Researcher: The target is a GatB/YqeY domain-containing protein from a Candidatus Parcubacteria bacterium: MDLLAKIKADLTASLKEGAQRKTETLRMVLAAIHNAEVASRSAAERASLRDEEVRAVLQKEAKKRREAARAFREGGREELARKEEEELSYILPYLPQPVSDTELEARVKEIIERGTREFGAVMKEIMAEFRGRVDGKRASEIVRKQLSSCK

The starting nanobody, numbered sequentially, is: QVQLVESGGGLVQAGGSLRLSCAASGRTFSDYDFGWFRQAPGKEREFVAAIIGIGGITYYADSVKGRFTISRDNAKNTVYLQMNSLKPEDTAVYYCAAVPYFSTYVTSAGAMDYWGQGTQVTVSS

Predicted structure:
């Protein structure tokens, strides 16, 4: 089942369960996906987004809520922060698990051993391979550390 | 500011089970994501499991999927790691860790703000 179909099925299930916040969140997610479909539409580029494109929309929606929750907590608005965190919790299951340091270190080592030793080139490959699963700051720390160790 | 105290480690035969506990002190337990990491002698800390958000979304290292279960009890300010089907390669010091806010990268030791003292788990063959 593709990702968009799963989200739609989960919306239907949430309506049957009376899970109001989940239903509202999934409706907002589907509206964001629809808006992305319309924005990308041309005579040649019709219609349904691929799973990768749906995932990109979900990553944006998750980021918005994470940032809002942080801002609300910093401003003392705990109830509003909790609302954003609850909505975030309904989006995250559709996104892949983040890469661990062990996985990242192993892959960086492999890239360097194959002869790619320039920081920017290693970073470009890592960020492309692990798109949405890796923190750029953490990746840069690991890449920098391993490059210095290869003297 | 959070203090984390692990317990429940010990010696166990291969195939056995242990449950680790991580007691968090402070009124901010619900503001943190939690992870379990482990460190075998001569190795760096590696990710084991994480639990994020109020809804309890969980992540696992491939080496422990299906055998370990992370959970949290918000009323007791405690995080648990149920470890089943233990293997000798699971032998390590296990650390509880915390980071504020919902972090996408909770699987990274370098991203953690707070660490416990660790509890030893030894699995004999």
């Amino acid at each position: 089942m593709d990702l968009l179909a799963k989200i739609k099925a989960d919306l239907t299930a949430s309506l049957k369960e009376g899970a109001q916040r989940k239903t509202e969140t999934l409706r907002m997610v589907l509206a964001a996906i629809h808006n992305a479909e319309v924005a990308s539409r041309s005579a040649a580029e019709r219609a349904s987004l691929r799973d990768e494109e749906v995932r990109a929309v979900l990553q944006k929606e998750a980021k918005k809520r994470r940032e809002a929750a942080r801002a609300f907590r910093e401003g003392g608005r705990e109830e509003l922060a909790r609302k954003e965190e609850e909505e975030l919790s309904y989006i995250l299951p559709y996104l892949p698990q983040p890469v661990s340091d062990t996985e990242l270190e192993a892959r960086v080592k492999e890239i360097i051993e194959r002869g790619t030793r320039e920081f920017g080139a290693v970073m470009k490959e890592i960020m492309a391979e692990f798109r949405g699963r890796v923190d750029g700051k953490r990746a840069s720390e690991i890449v920098r550390k391993q490059l210095s160790s290869c003297k | 500011q959070v203090q984390l105290v692990e317990s429940g480690g010990g010696l166990v035969q291969a195939g056995g089970s242990l449950r680790l506990s991580c007691a968090a002190s402070g009124r901010t337990f619900s503001d943190y994501d939690f992870g379990w990491f482990r460190q075998a002698p001569g190795k760096e800390r590696e990710f084991v499991a994480a639990i994020i958000g109020i809804g309890g979304i969980t992540y696992y290292a491939d080496s422990v999927k299906g055998r370990f279960t992370i959970s949290r009890d918000n009323a007791k300010n405690t995080v648990y790691l149920q470890m089943n089907s233990l293997k000798p390669e699971d032998t390590a010091v296990y650390y509880c860790a915390a980071v504020p806010y919902f972090s996408t990268y909770v699987t990274s030791a370098g991203a953690m703000d707070y660490w416990g003292q660790g509890t030893q788990v030894t699995v004999s063959s």

Modeller: All structures and changes in binding here are predictions, not measurements.

Researcher: In the binder's CDR3, Tyr105 rests against target Pro98, Arg133, Val134 and Asp135, while Ser108 hydrogen-bonds to target Asp101 and Arg138. What do Tyr105Leu and Ser108Trp do?

Modeller: Computed binding goes down sharply, and no reliable pose emerges. Leucine may cover less surface, and tryptophan may crowd a site suited to a small hydroxyl.

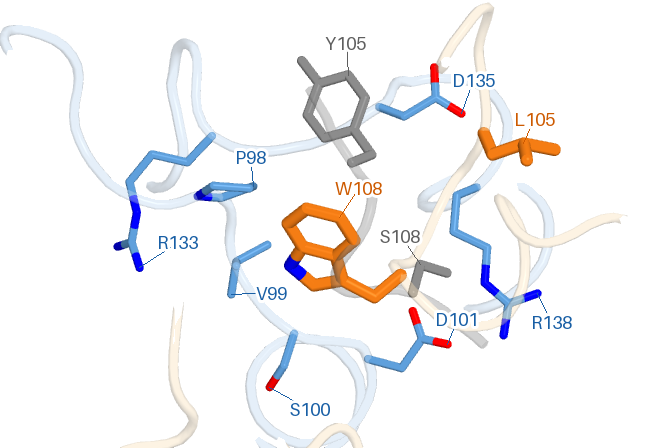
Tyr105Leu and Ser108Trp (old side chains gray, new orange) are overlaid near target Pro98, Asp101, Asp135 and Arg138 (blue). Here and below, any dashes link polar atoms that lie close in one sampled model; the text goes by what most predictions agree on, which may be fewer bonds.

Researcher: What about Asp31Ile, Ile57Leu, Tyr59Trp and Ser108Asp? In CDR1, Asp31 salt-bridges target Arg82 near Glu78. In CDR2, Ile57 contacts target Ser89, Leu92 and Pro93, and Tyr59 meets target Gln97 and Pro98.

Modeller: This variant is expected to be a much weaker binder, with no dependable placement. The new aspartate might repel target Asp101, though the substitutions cannot be separated.

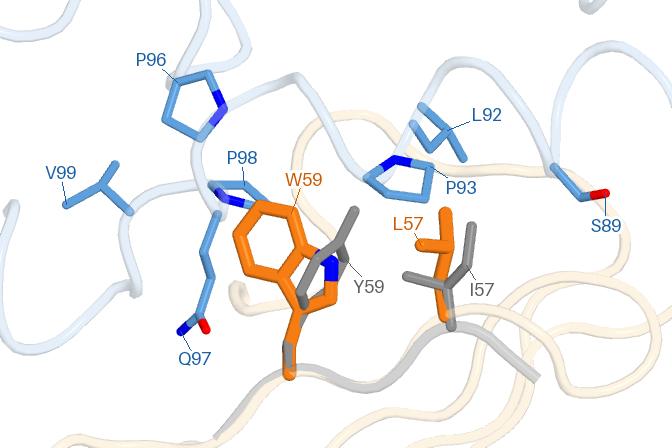
Tyr59Trp and Ile57Leu are overlaid beside target Leu92, Pro93, Gln97 and Pro98.

Researcher: Consider Asp31Gln, Tyr101Glu, Tyr105Asn and Thr107Gln. In CDR3, Tyr101 grazes target Arg73, while Thr107 hydrogen-bonds to the backbone of target Val99 and touches Ser100.

Modeller: Predicted affinity decreases steeply, leaving the pose uncertain. Losing aromatic surface could contribute, as could lengthening a side chain so close to the target's backbone.

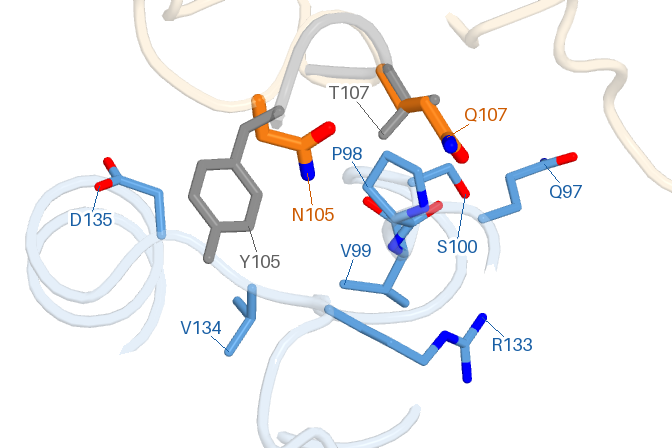
Tyr105Asn and Thr107Gln are superposed near target Pro98, Val99, Ser100 and Asp135.

Researcher: And Ser30Thr, Asp31Leu and Thr107Lys? Ser30, in CDR1, only brushes target Arg82.

Modeller: They are expected to reduce affinity greatly, with no convincing complex. Leucine cannot keep the salt bridge, and lysine probably fits poorly where threonine's short hydroxyl reached the backbone.

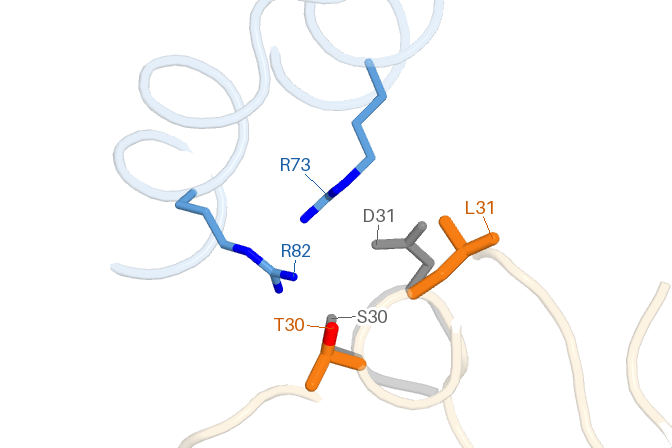
Asp31Leu and Ser30Thr are overlaid by target Arg73 and Arg82.

Researcher: CDR3's Pro100 has no lasting contact, and Tyr101 just reaches target Arg73. How do Pro100Arg and Tyr101Trp fare?

Modeller: Computed binding is essentially unchanged, so the starting design remains the incumbent. Arg100 salt-bridges target Glu78 but approaches Arg73 and Arg82, so attraction and repulsion may cancel. Trp101 meets target Glu85 and Ser89, while binder Phe102 trades target Leu88 for Arg73.

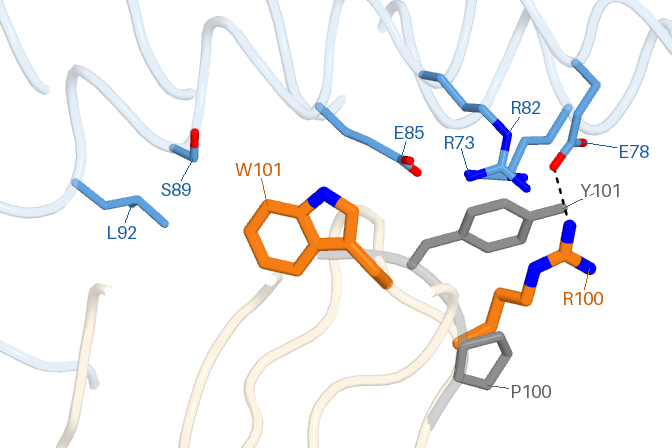
Tyr101Trp and Pro100Arg are superposed near target Arg73, Glu78, Arg82 and Glu85.

Researcher: Suppose Asp31Ser, Tyr105Ser and Ser108Leu replace the Arg82 bridge, the ring by target Pro98 and the hydroxyl by target Asp101?

Modeller: Predicted affinity decreases dramatically, and no pose is trustworthy. Serine offers little packing surface and leucine's side chain cannot hydrogen-bond, so several losses may add up.

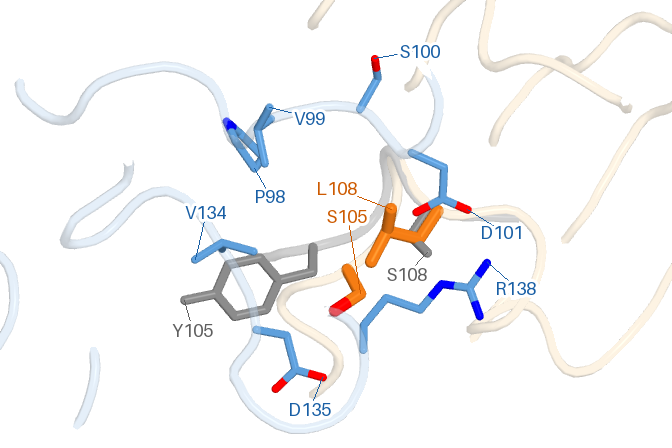
Tyr105Ser and Ser108Leu are overlaid near target Pro98, Asp101, Asp135 and Arg138.

Researcher: What of Ile54Glu, Tyr101Trp and Thr107Ile? CDR2's Ile54 makes no consistent contact.

Modeller: Computed binding goes down a long way, without a settled pose. Trp101 was tolerated earlier, so suspicion falls on the added charge or on losing Thr107's bond to target Val99.

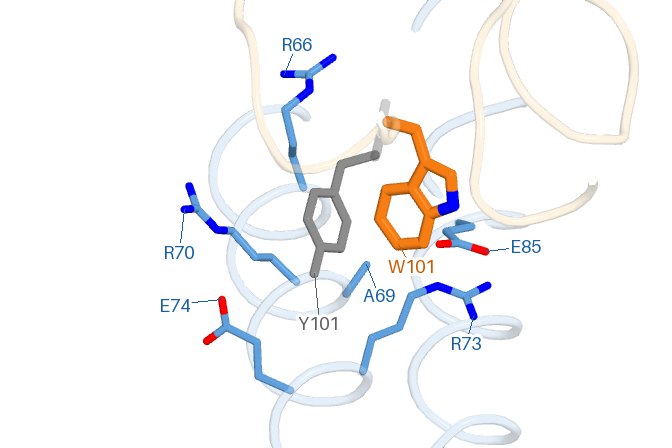
Tyr101Trp is overlaid among target Arg66, Ala69, Arg73 and Glu85.

Researcher: Take Asp31Phe, Tyr59Val and Ser108Pro, where the old residues meet target Arg82, Gln97 and Asp101, respectively.

Modeller: A far weaker binder is expected, with its placement unresolved. Valine may be too short to replace the ring, and proline removes a hydroxyl while constraining the loop.

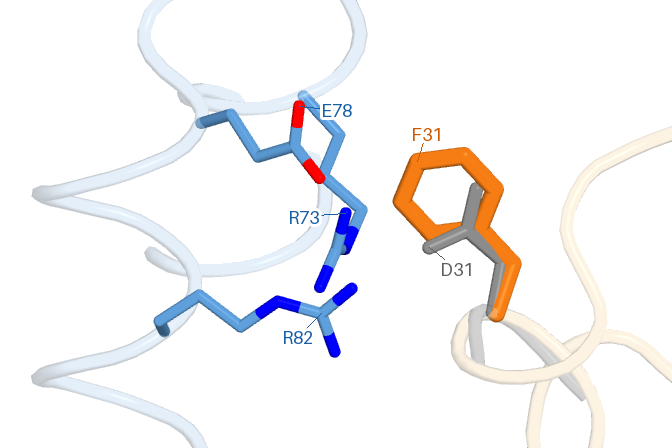
Asp31Phe is superposed near target Arg73, Glu78 and Arg82.

Researcher: In CDR2, Gly53 has no stable contact, and Ile57 lies against target Ser89, Leu92 and Pro93. What happens with Gly53Arg and Ile57Leu?

Modeller: Predicted affinity increases, making this the incumbent. Arg53 merely skims target Arg82, and Leu57 keeps target Leu92 and Pro93. Binder Ile54 now reaches target Ser89, and binder Tyr105 hydrogen-bonds to target Arg66. The benefit may come from these neighbours settling differently.

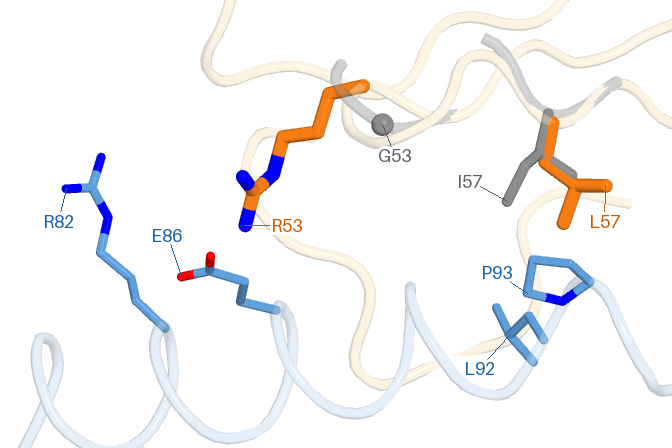
Ile57Leu and Gly53Arg are overlaid near target Arg82, Glu86, Leu92 and Pro93.

Researcher: On that background, what about Pro100Arg and Thr104Leu? Pro100 is unengaged, and CDR3's Thr104 grazes target Arg70.

Modeller: Predicted affinity holds about level, and the incumbent stays. Arg100 again pairs with target Glu78 amid positive charges. Leu104 contacts target Arg66, Pro98 and Arg133 through Asp135, and binder Tyr105 hydrogen-bonds to target Arg70 and Asp135. However, binder Leu57 loses target Pro93 and binder Phe102 loses target Leu88, perhaps offsetting those gains.

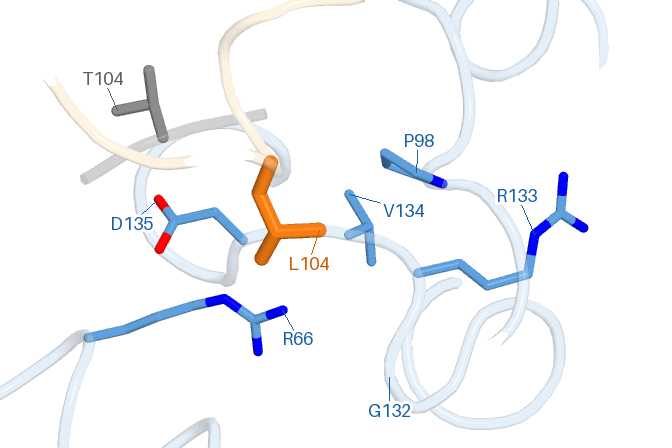
Thr104Leu is superposed beside target Arg66, Pro98, Arg133 and Asp135.

Researcher: And Asp31Glu, Leu57Met, Tyr101Leu and Tyr105Gly? Tyr101 now lies against target Arg73 and Glu85, and Tyr105 spans target Arg66, Pro98 and Arg133 through Asp135.

Modeller: The set is expected to reduce affinity. Glu31 bridges to target Arg73 instead of Arg82, and Met57 preserves leucine's contacts. Leu101 hardly reaches its partners and Gly105 holds none, suggesting that lost aromatic packing is the cost.

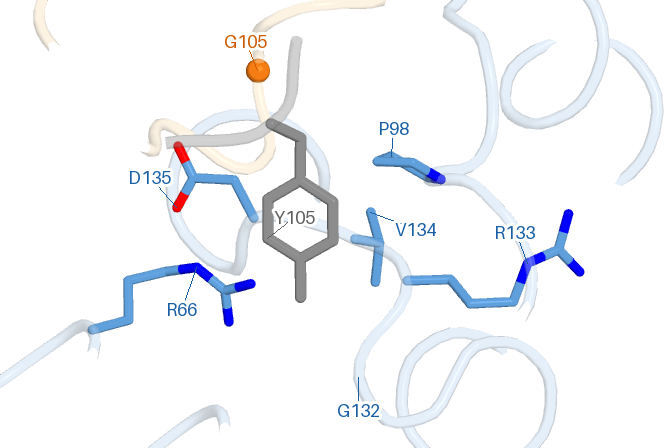
Tyr105Gly is shown with target Arg66, Pro98, Arg133 and Asp135.

Researcher: How do Pro100Arg and Tyr101Trp behave on this incumbent, where only the tyrosine has steady contacts?

Modeller: Computed binding hardly moves, so neither is kept. Arg100 bridges to target Glu78 near Arg73, and Trp101 retains only Arg73. Binder Phe102 loses target Ser89, and binder Tyr105 loses its hydrogen bond to target Arg66. The salt bridge may simply compensate.

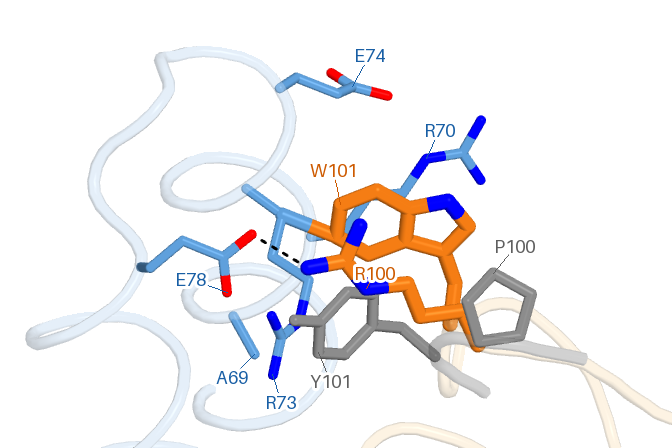
Tyr101Trp and Pro100Arg are overlaid near target Arg70, Arg73 and Glu78.

Researcher: Consider Leu57Glu, Tyr101Met, Tyr105Asp and Ser108Glu. Leu57 covers target Leu92 and Pro93, and Ser108 bonds to target Asp101.

Modeller: Computed binding goes down drastically, with no credible pose. The new carboxylates would face a hydrophobic patch and the target's Asp135 and Asp101, all plausible mismatches.

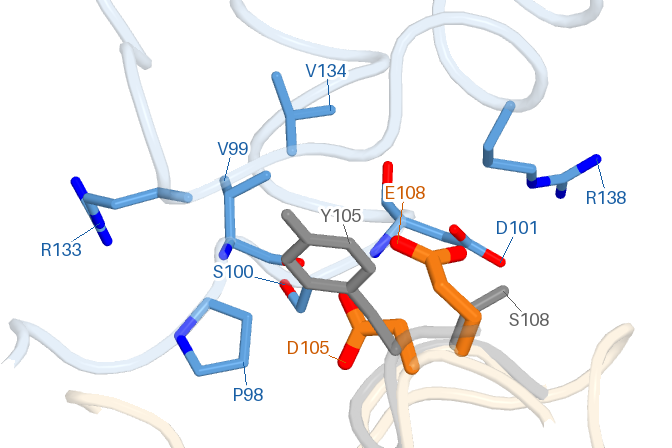
Tyr105Asp and Ser108Glu are superposed near target Pro98, Asp101, Arg133 and Arg138.

Researcher: What about Asp31Asn, Ile52Phe, Tyr101Trp and Phe102Leu? CDR2's Ile52 has no regular partner, while Phe102 sits against target Leu88, Ser89 and Leu92.

Modeller: Predicted affinity stays similar, and the incumbent stands. Asn31 loses the Arg82 bridge, Phe52 reaches target Leu92, and Trp101 touches target Arg73. Leu102 keeps phenylalanine's partners and adds packing and a backbone hydrogen bond with target Glu85. Apparently both that ring and the bridge are replaceable.

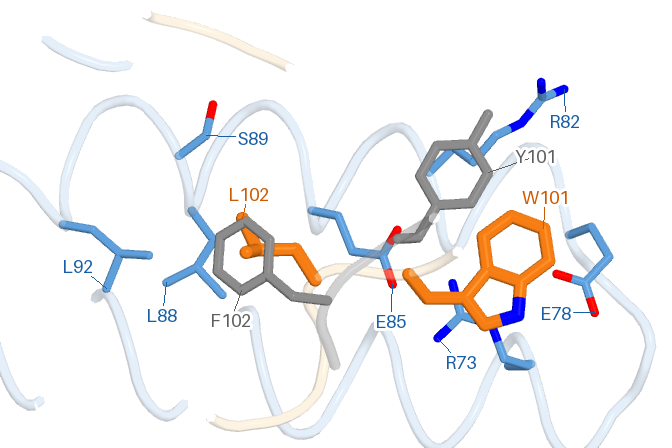
Phe102Leu and Tyr101Trp appear with target Arg73, Glu85, Leu88 and Leu92.

Researcher: And Tyr59Gln, Tyr101His and Ser103Asn? Tyr59 contacts target Gln97 and Pro98, and CDR3's Ser103 has a backbone hydrogen bond with target Arg70.

Modeller: These are expected to reduce affinity severely, and the pose is unclear. Every variant replacing Tyr59 has fared badly, hinting that its ring matters, though it never changes alone.

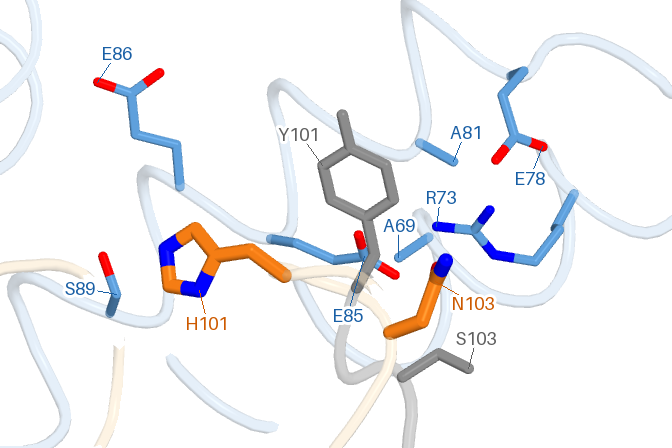
Tyr101His and Ser103Asn are overlaid near target Ala69, Arg73, Glu85 and Ser89.

Researcher: What do Phe102Asn, Ser103Thr and Tyr105Trp do? The old residues contact target Leu88 and Leu92, Arg70, and the patch around Pro98, respectively.

Modeller: Computed binding goes up, giving a new incumbent. Asn102 touches only target Glu85, and Thr103 has no steady partner. Trp105 covers tyrosine's patch without the hydrogen bond to target Arg66. Its broader ring may pack better, but the contacts do not really explain the gain.

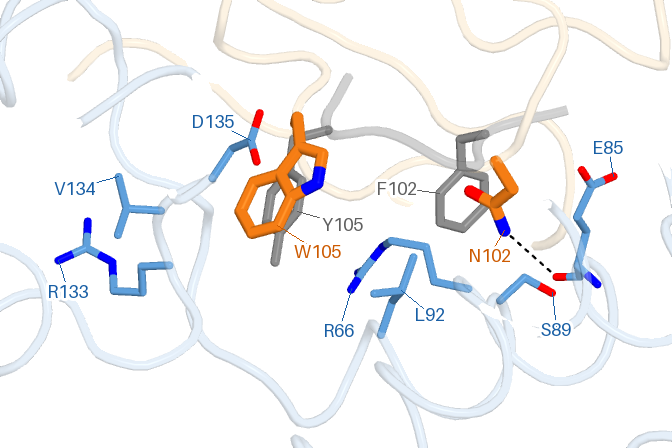
Tyr105Trp and Phe102Asn appear with target Arg66, Glu85, Arg133 and Asp135.

Researcher: Suppose we make Tyr101Trp and Trp105Tyr? Tyr101 contacts target Arg73 and Glu85, while Trp105 covers target Arg66, Pro98 and Arg133 through Asp135.

Modeller: Predicted affinity decreases, so both are dropped. Trp101 extends to target Glu78 and Arg82, but Tyr105 holds only target Val134 and Asp135. Binder Arg53 also nears target Arg82, and binder Ile54 loses target Tyr90. Reduced packing and charge repulsion may both contribute.

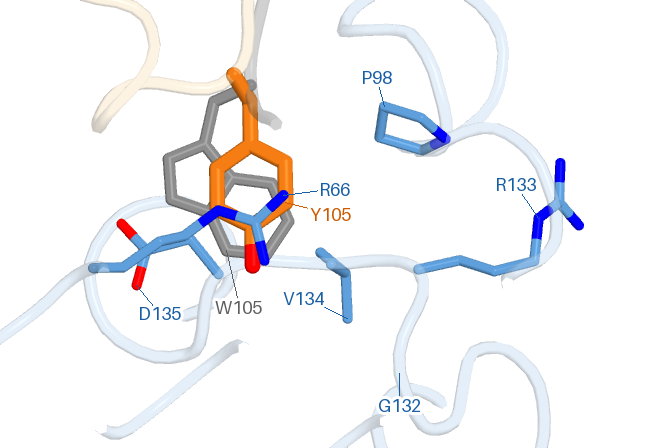
Trp105Tyr is shown beside target Arg66, Pro98, Val134 and Asp135.

Researcher: What about Arg53Lys, Tyr101Trp, Thr104Leu and Trp105Tyr? Arg53 skims target Arg82, Glu85 and Glu86, while Thr104 hydrogen-bonds to target Arg66 and touches Leu92.

Modeller: This variant is expected to be a stronger binder and becomes the incumbent. The pose shifts, and Lys53 salt-bridges target Glu85, albeit near Arg73. Trp101 lies against target Arg66, Ala69, Glu85 and Leu88. Leu104 meets target Arg133 and Asp135, and Tyr105 hydrogen-bonds to that aspartate. Binder Ile54 gains target Glu85, Leu88 and Leu92 while leaving Glu86 and Tyr90, and binder Asp31 loses its bridge. Since the aromatic pair alone lowered predicted affinity, Lys53, Leu104 or both probably enable this arrangement.

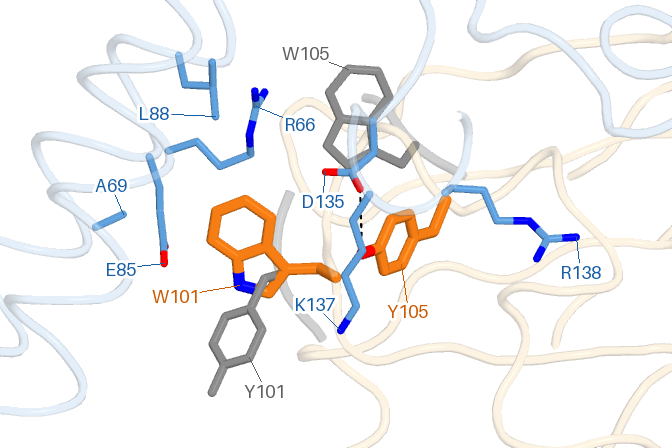
Trp105Tyr and Tyr101Trp appear with target Arg66, Ala69, Glu85, Leu88 and Asp135.

Researcher: Which design is best overall?

Modeller: That one, with a confidently modelled interface and much higher predicted affinity than the start. It carries Gly53Lys, Ile57Leu, Tyr101Trp, Phe102Asn, Ser103Thr and Thr104Leu: QVQLVESGGGLVQAGGSLRLSCAASGRTFSDYDFGWFRQAPGKEREFVAAIIKIGGLTYYADSVKGRFTISRDNAKNTVYLQMNSLKPEDTAVYYCAAVPWNTLYVTSAGAMDYWGQGTQVTVSS

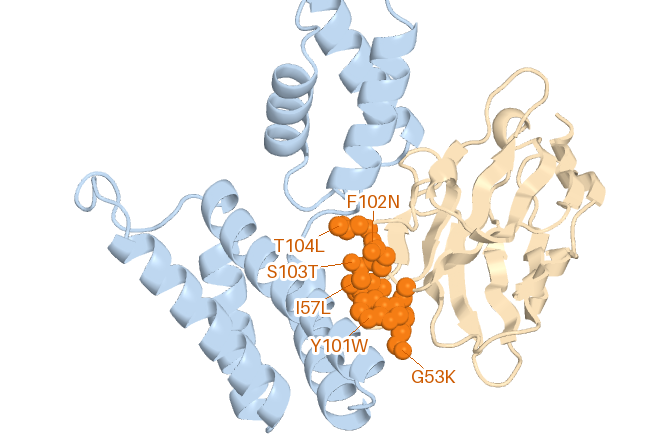
The final complex shows the target in pale blue, the binder in pale orange and the changed side chains as orange spheres.

Researcher: What does this target want from a binder?

Modeller: The predictions favor hydrophobic cover over the target's helical Ala69, Leu88, Leu92 and Pro93, supplied by binder Trp101, Ile54 and Leu57, with binder Lys53 pairing with target Glu85. Binder Thr103 hydrogen-bonds to target Arg66, while binder Leu104 and an aromatic residue at 105 engage the loop around target Asp135.

Along target Gln97 through Asp101, they favor keeping binder Tyr59 and Phe47 for packing, small hydroxyl side chains at binder 107 and 108, and the backbone hydrogen bonds from binder Tyr60, Ala109 and Gly110.

They disfavor bulky or charged replacements at binder 107 and 108, nonaromatic residues at 105, and acids facing the target's hydrophobic patch or aspartates. These lessons come from combined substitutions, so each is tentative, and the choice between tyrosine and tryptophan appears to depend on the neighbouring residues.